A lone histidine stood among the leucines, serines and charged side chains of the helical binding site on the flagellar protein FliJ from an Acidobacteriota bacterium.

The target sequence, possibly one domain of the protein, was: MENQVKDFEKKITLLKETRLQLLKLHKLLVDIERENYEKDNGQITSGQFLNLLLNEENFAWLRKFSTLIVEIDEMLDLSDGYTENMIEKQFSQMRNLLDLKNADEDFKTKYQMVLQNNSEVAGKHGELKNLLASK

The starting design, an 84-residue minibinder, was: SEELEEKKRQVRIIFAYVEELPDPKEQRKKFLKLRRRGLKEVEELIEEYLKSPDGGESYDELLQKVIAVVDRQERKMKRLEEEQ

Predicted structure:
């Protein structure tokens, strides 16, 4: 009984930690994409870049990360609470995202390119995968 | 409603990106305070948008207001950096 309650709370703590690492990974990818865009198009304001991030198809692959982060937050905000199965679904979705399962070709191409060319992204990707495997 | 829930998801994505845009390079108290004020201003714009469901503010109108806050805050941060 008490061990099952402790296991559930450990999973919640891990979910929040992995969500935080997913957010940090997403921010790194966003910063890289801004650098690439400005290299080709000149410097823009943060508000102009925000508009591009939300509306341009070229940046839609990044929204795979933000959509999942928001789904985790929506689960955590449920007034009726959440279950162990719901937590496990979020872990599964994070693992699928990082393992490129069920990903469209645009996502695969863009994420794999950054993984190959940026050691900080590769490092954070690996750290997050290790956390997801430790549960 | 389903329409309200979709609006809530959309504004959560806007806010997530606003939080990820460049932070002040300085971690001093006044830079962090200015950042918190900017984030609160965006939250207030989002709350107003969510409160007007019947033909009120559009997503594009909200986004233009958020862009203006983000750019104003960026100019304030740059001025603070130059004063250092």

Every structure and binding outcome here was a computational prediction, and none was measured. Each variant was built on the best design so far, the template, and compared with it. Mutations always refer to the binder, which met the target through helices 1 and 3.

We began in helix 1 with Val18Leu + Glu20Arg. Val18 rested on the target's Leu50, while Glu20 lay against its Leu23, His26 and Lys27, hydrogen-bonding to the latter two. The pair was expected to hurt binding badly. Leu18 only grazed Leu50, and Arg20 lost the backbone bond to Lys27, whose positive charge may have repelled it.

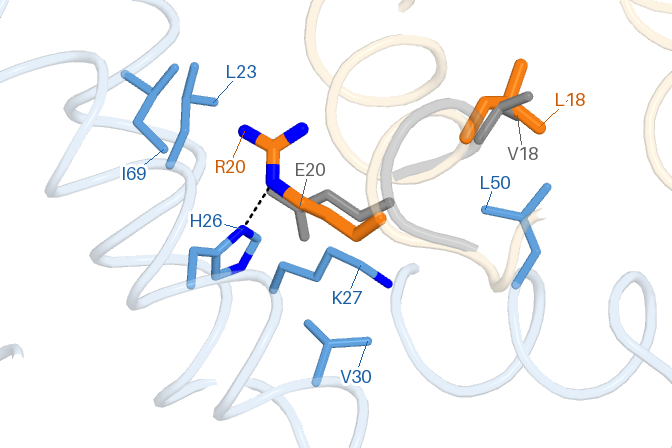
Glu20Arg and Val18Leu near target Leu23, His26, Lys27 and Leu50, with old side chains gray, new ones orange and target residues blue. In every panel, a dashed line is a polar contact in that particular model; the description keeps to bonds found in a majority of the models.

Val18Trp + Glu74Asn changed the same Leu50 contact along with a helix 3 glutamate, which formed a salt bridge with target Arg34 and hydrogen bonds with Ser46. This was expected to hurt severely. No reliable pose emerged, so excess bulk and lost charge remained only possible explanations.

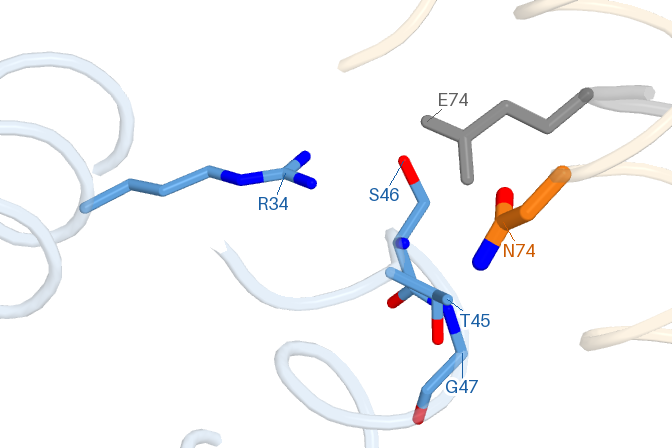
Glu74Asn laid onto the template's pose, near target Arg34, Thr45 and Ser46.

Glu20Pro + Asp71Ser replaced the partner of target His26 and a helix 3 aspartate bonded to target Thr45 and the Gly47 backbone. The prediction was that it would hurt greatly. Ser71 kept both hydrogen bonds, but Pro20 had no stable contact, and proline may also have distorted the helix.

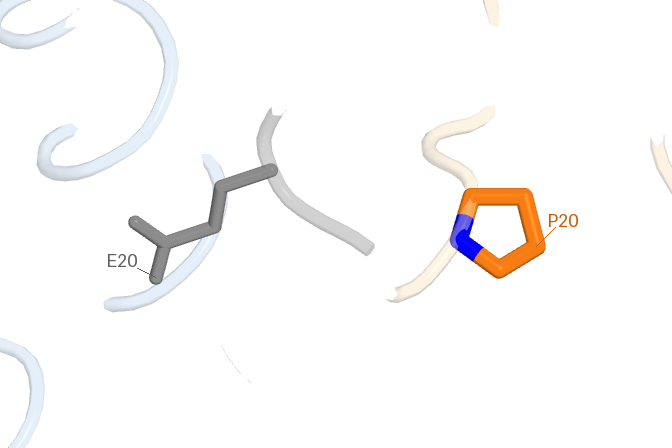
Glu20Pro with the old binder laid onto the new pose, and no target residue near enough to draw.

In Arg12Tyr + Asp71Asn, that aspartate changed alongside a helix 1 arginine that lay on target Val70 and Glu74 and paired with Asp77. The variant was expected to hurt considerably. It had no dependable pose to show whether either lost charge mattered.

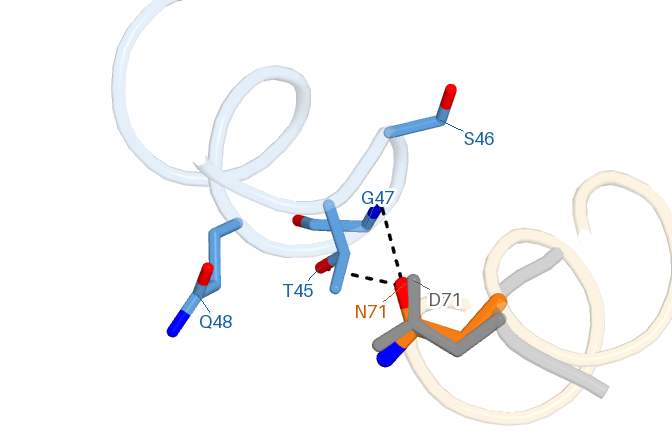
Asp71Asn beside target Thr45, Ser46, Gly47 and Gln48.

Arg9Glu + Glu74Phe altered salt bridges on both helices: Arg9's with target Glu71 and Glu74, and binder Glu74's with target Arg34. Together they were expected to hurt a great deal. Glu9 lost its contacts, plausibly repelled by the acidic patch, and Phe74 merely brushed Ser46.

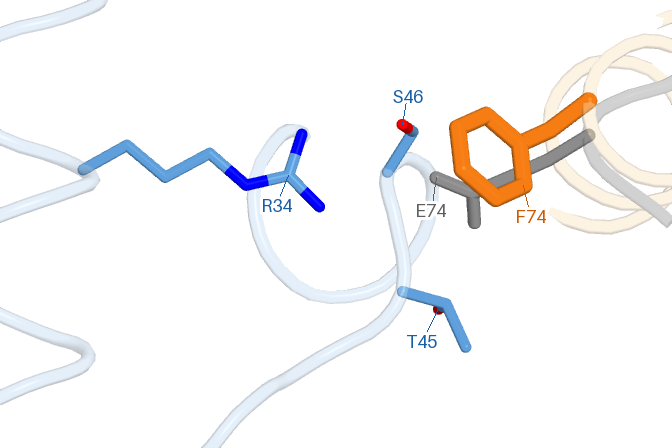
Glu74Phe near target Arg34, Thr45 and Ser46.

Glu20Asp + Val70Met shortened the glutamate beside target His26 and lengthened a helix 3 valine lying on target Ser46 and Gly47. Again the changes were expected to hurt heavily. Met70 reached Leu50, but Asp20 no longer packed against Leu23 or His26. Its hydrogen bonds survived, suggesting that those alone were not enough.

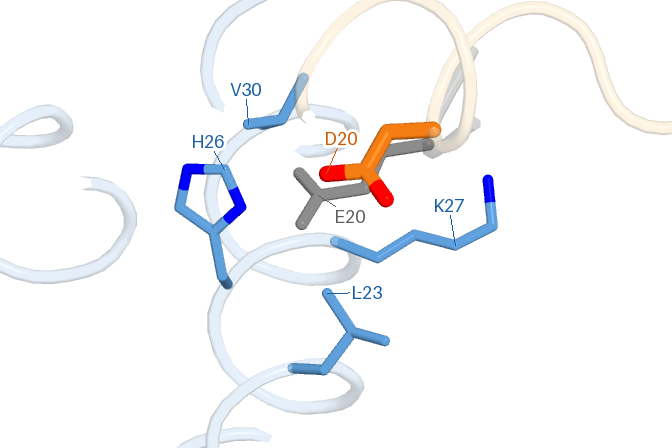
Glu20Asp among target Leu23, His26, Lys27 and Val30.

Lys29Pro + Glu61Asp, in helices 2 and 3, involved residues with no stable target contact. It was expected to make little difference, and the template stayed. Neither replacement engaged the target, which probably explained the tolerance.

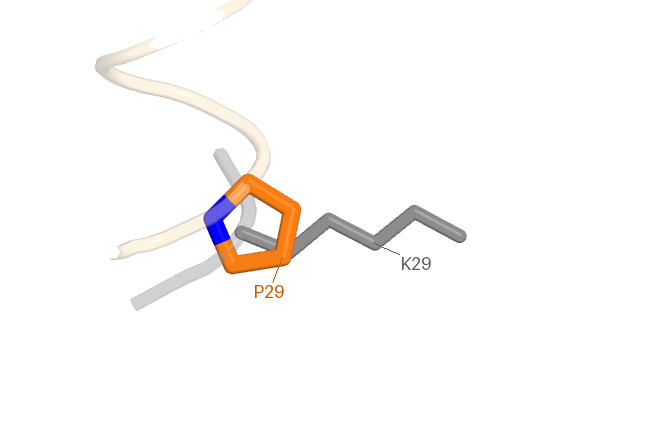
Lys29Pro, with no target residue near enough to draw.

Ile14Asp + Tyr17Ile took us back to helix 1. Ile14 touched target Leu54, while Tyr17 hydrogen-bonded to target His26 and also packed against Val30, Leu53, Leu54, Arg63 and Ser66. This was expected to hurt sharply. The pose shifted, Ile17 moved toward Leu23 and Lys27, and binder Arg12 lost its partners. Removing the ring and setting a charge against Leu54 could both have contributed.

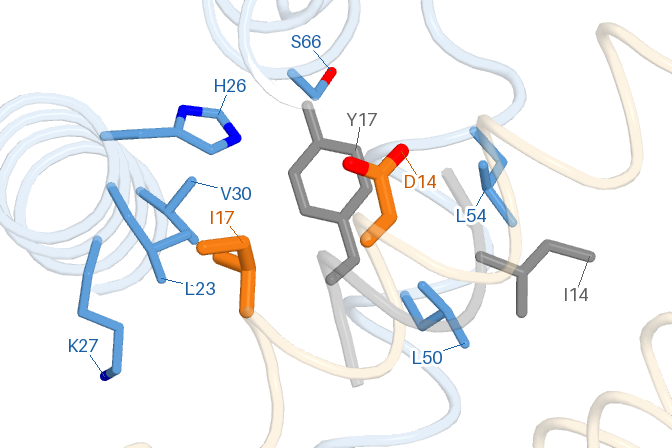
Tyr17Ile and Ile14Asp near target His26, Val30, Leu50 and Leu54.

Tyr17Phe + Leu63Tyr removed that tyrosine's hydroxyl and enlarged a helix 3 leucine seated on target Leu50 and Leu54. It was expected to hurt substantially. Phe17 kept the packing without the His26 bond, while Tyr63 traded both leucines for a hydrogen bond to Asn55. Either loss might have been responsible.

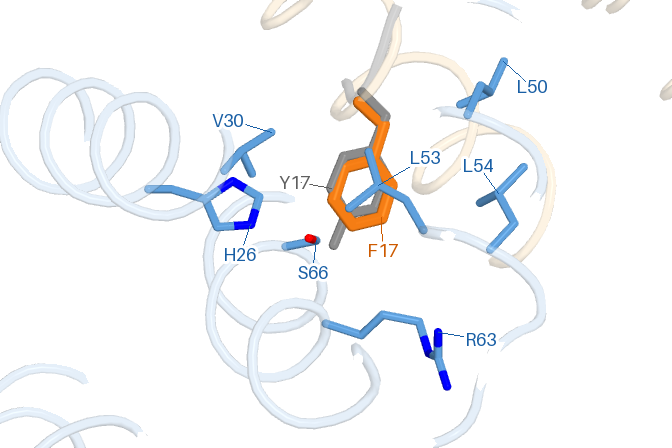
Tyr17Phe among target His26, Val30, Leu53, Leu54, Arg63 and Ser66.

Arg12Met + Glu74Asp changed the partners of target Asp77 and Arg34. These mutations were expected to hurt markedly. Met12 still lay on target Val70 and Glu74, and Asp74 still bonded to Ser46, but both salt bridges vanished. Aspartate was probably too short, despite its charge.

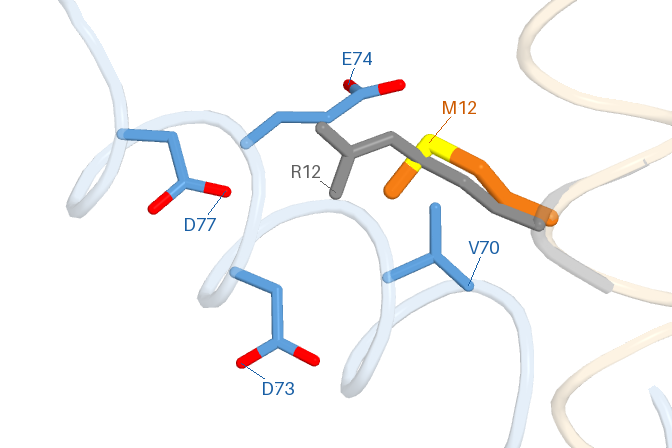
Arg12Met near target Val70, Asp73, Glu74 and Asp77.

With Arg12His + Val70Ala, both the arginine reaching target Asp77 and the valine covering target Ser46 and Gly47 shrank. That was expected to hurt badly. The pose was too uncertain to supply a reason.

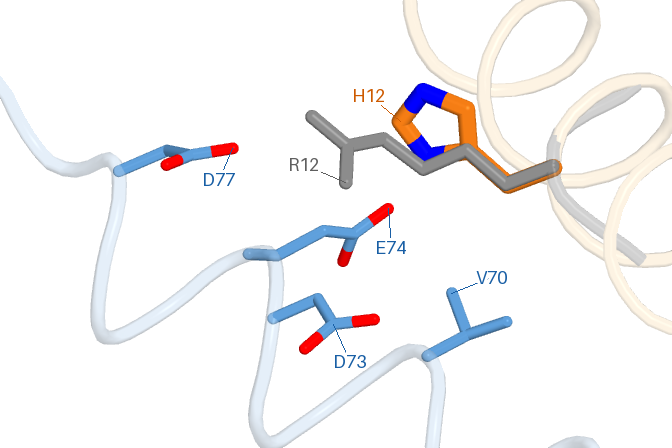
Arg12His near target Val70, Asp73, Glu74 and Asp77.

Leu21Asn + Ile67Gln put amides in place of a helix 1 leucine on target Leu50 and a helix 3 isoleucine on target Gly47 and Asn51. The exchange was expected to hurt greatly. Gln67 added a hydrogen bond to Asn51, but Asn21 and binder Val18 both left Leu50. The new bond apparently could not repay the lost nonpolar cover.

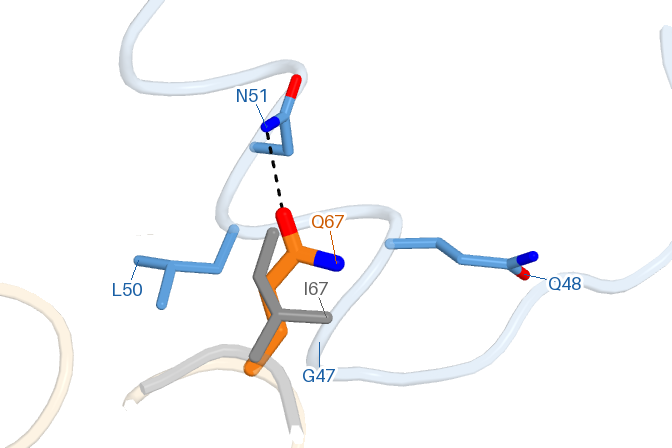
Ile67Gln beside target Gly47, Leu50 and Asn51.

Arg9His + Glu20Tyr replaced the arginine paired with target Glu71 and Glu74 and the glutamate beside target Leu23, His26 and Lys27. It was expected to help, and both mutations entered the template. His9 hydrogen-bonded to target Glu74. Tyr20 kept the His26 bond, added one to the Leu23 backbone and spread onto Val30, while binder Asp23 paired with Lys27. The ring may have covered this partly nonpolar surface better, though neither mutation was tested alone.

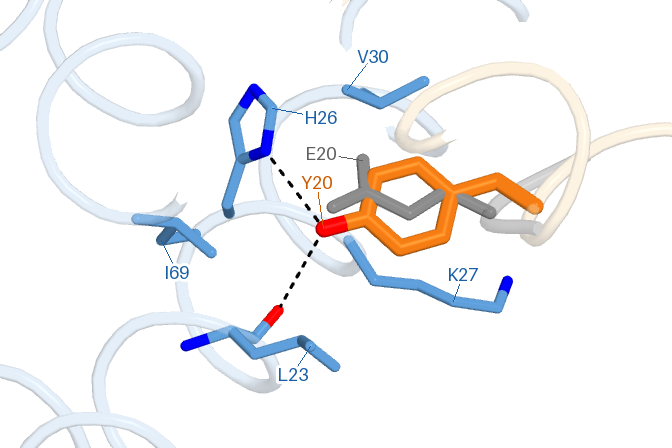
Glu20Tyr among target Leu23, His26, Lys27 and Val30.

Tyr20Arg + Glu74Val exchanged that new ring and the glutamate linking target Arg34 and Ser46. Against the new template, it was expected to hurt severely. Arg20 lost His26 and Val30, and Val74 scarcely met Ser46, so both ends of this contact surface probably loosened.

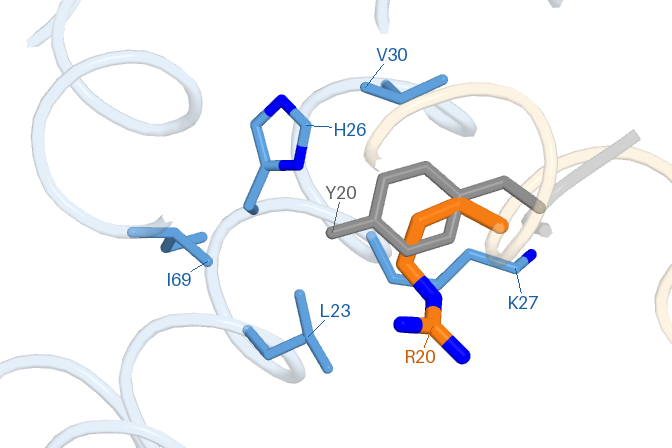
Tyr20Arg near target Leu23, His26, Lys27 and Val30.

Ile13Leu + Glu74Gln changed a helix 1 residue on target Val70 and neutralized the partner of target Arg34. The modelling suggested it would hurt considerably. Leu13 kept its contact and added Ser66, while Gln74 retained the Ser46 hydrogen bonds without the salt bridge. That pointed toward charge, although binder Tyr17 also lost its His26 bond.

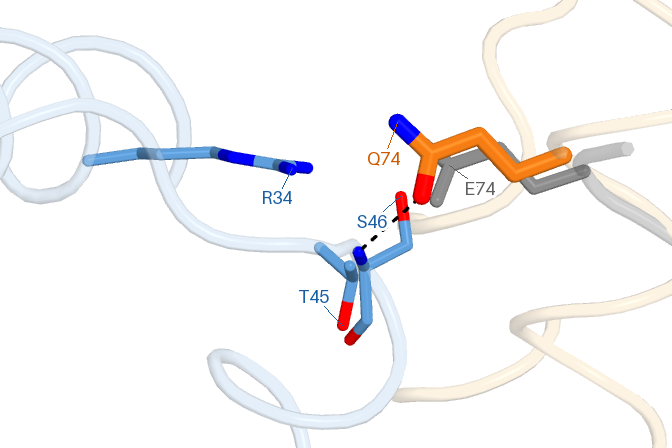
Glu74Gln beside target Arg34, Thr45 and Ser46.

Lys8Ile + Pro22Leu concerned two helix 1 residues, the lysine without a stable contact and the proline just grazing target Ser46. This pair was expected to help, and it too was carried forward. Neither new residue held the target, but Tyr20 gained a hydrogen bond to target Asp31 in place of Leu23, and Tyr17 lost some packing. The contacts did not clearly explain the gain, though removing proline may have eased the helix.

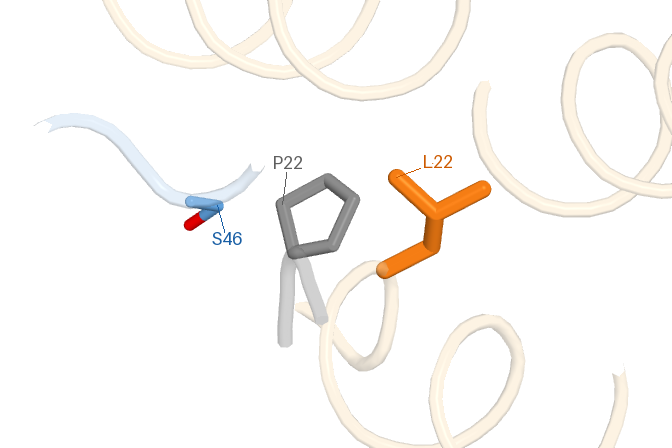
Pro22Leu near target Ser46.

Tyr59Phe + Val70Glu altered a helix 3 tyrosine skimming target Leu54 and the valine on target Ser46 and Gly47. It was expected to hurt heavily. No trustworthy pose was found, so the cost of burying a charge there remained a guess.

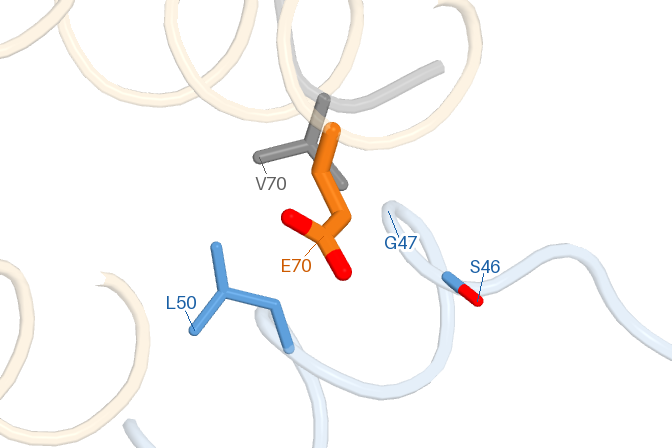
Val70Glu near target Ser46, Gly47 and Leu50.

Tyr17Met + Glu74Tyr replaced the ring now bonded to target His26 and Ser66, together with the glutamate holding target Arg34 and Ser46. This was expected to hurt badly. The pose was again uncertain, perhaps because two well-connected residues went at once.

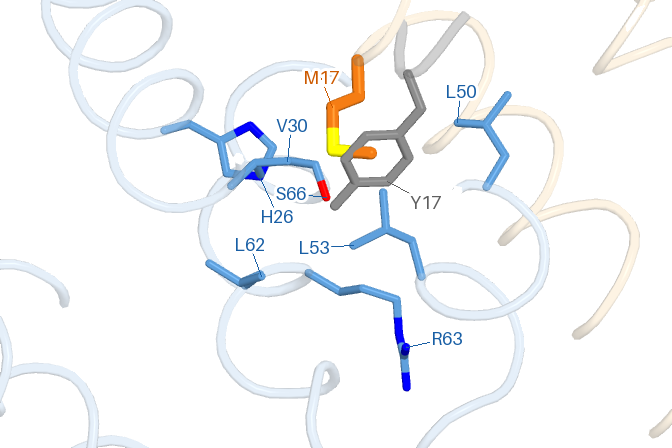
Tyr17Met among target His26, Leu50, Leu53 and Ser66.

The best design overall therefore carried Lys8Ile + Arg9His + Glu20Tyr + Pro22Leu, and was predicted to bind better than the start, with a confidently modelled interface.

Its sequence was: SEELEEKIHQVRIIFAYVEYLLDPKEQRKKFLKLRRRGLKEVEELIEEYLKSPDGGESYDELLQKVIAVVDRQERKMKRLEEEQ

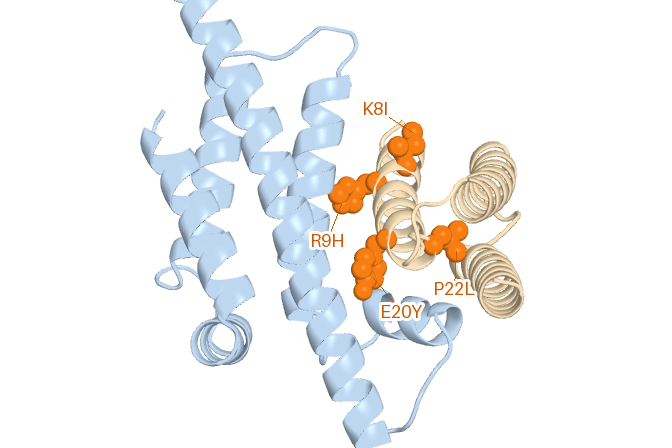
The final complex, with the target pale blue, the binder pale orange and the side chains changed from the start as orange spheres.

So what did this target want? Because mutations came in pairs, the lessons for single positions were inferences. On helix 1, the predictions favored tyrosine at 17, covering target leucines and bonding to His26 and Ser66, and tyrosine at 20, over Lys27, Val30 and Asp31. They favored arginine at 12 for target Asp77, and accepted histidine at 9 beside target Glu74.

Around target Leu50 and Leu54, they favored the binder's nonpolar Ile14, Leu21 and Leu63, with Ile67 and Val70 over target Gly47. The binder's Asp71 held target Thr45, and position 74 appeared to need glutamate's length and charge to join Arg34 and Ser46, since every variant replacing it fared far worse.

The predictions argued against polar residues on the leucine patch, an acid at 9 facing the target's glutamates, arginine or proline at 20 beside its Lys27, and trading away the salt bridges at 12 and 74.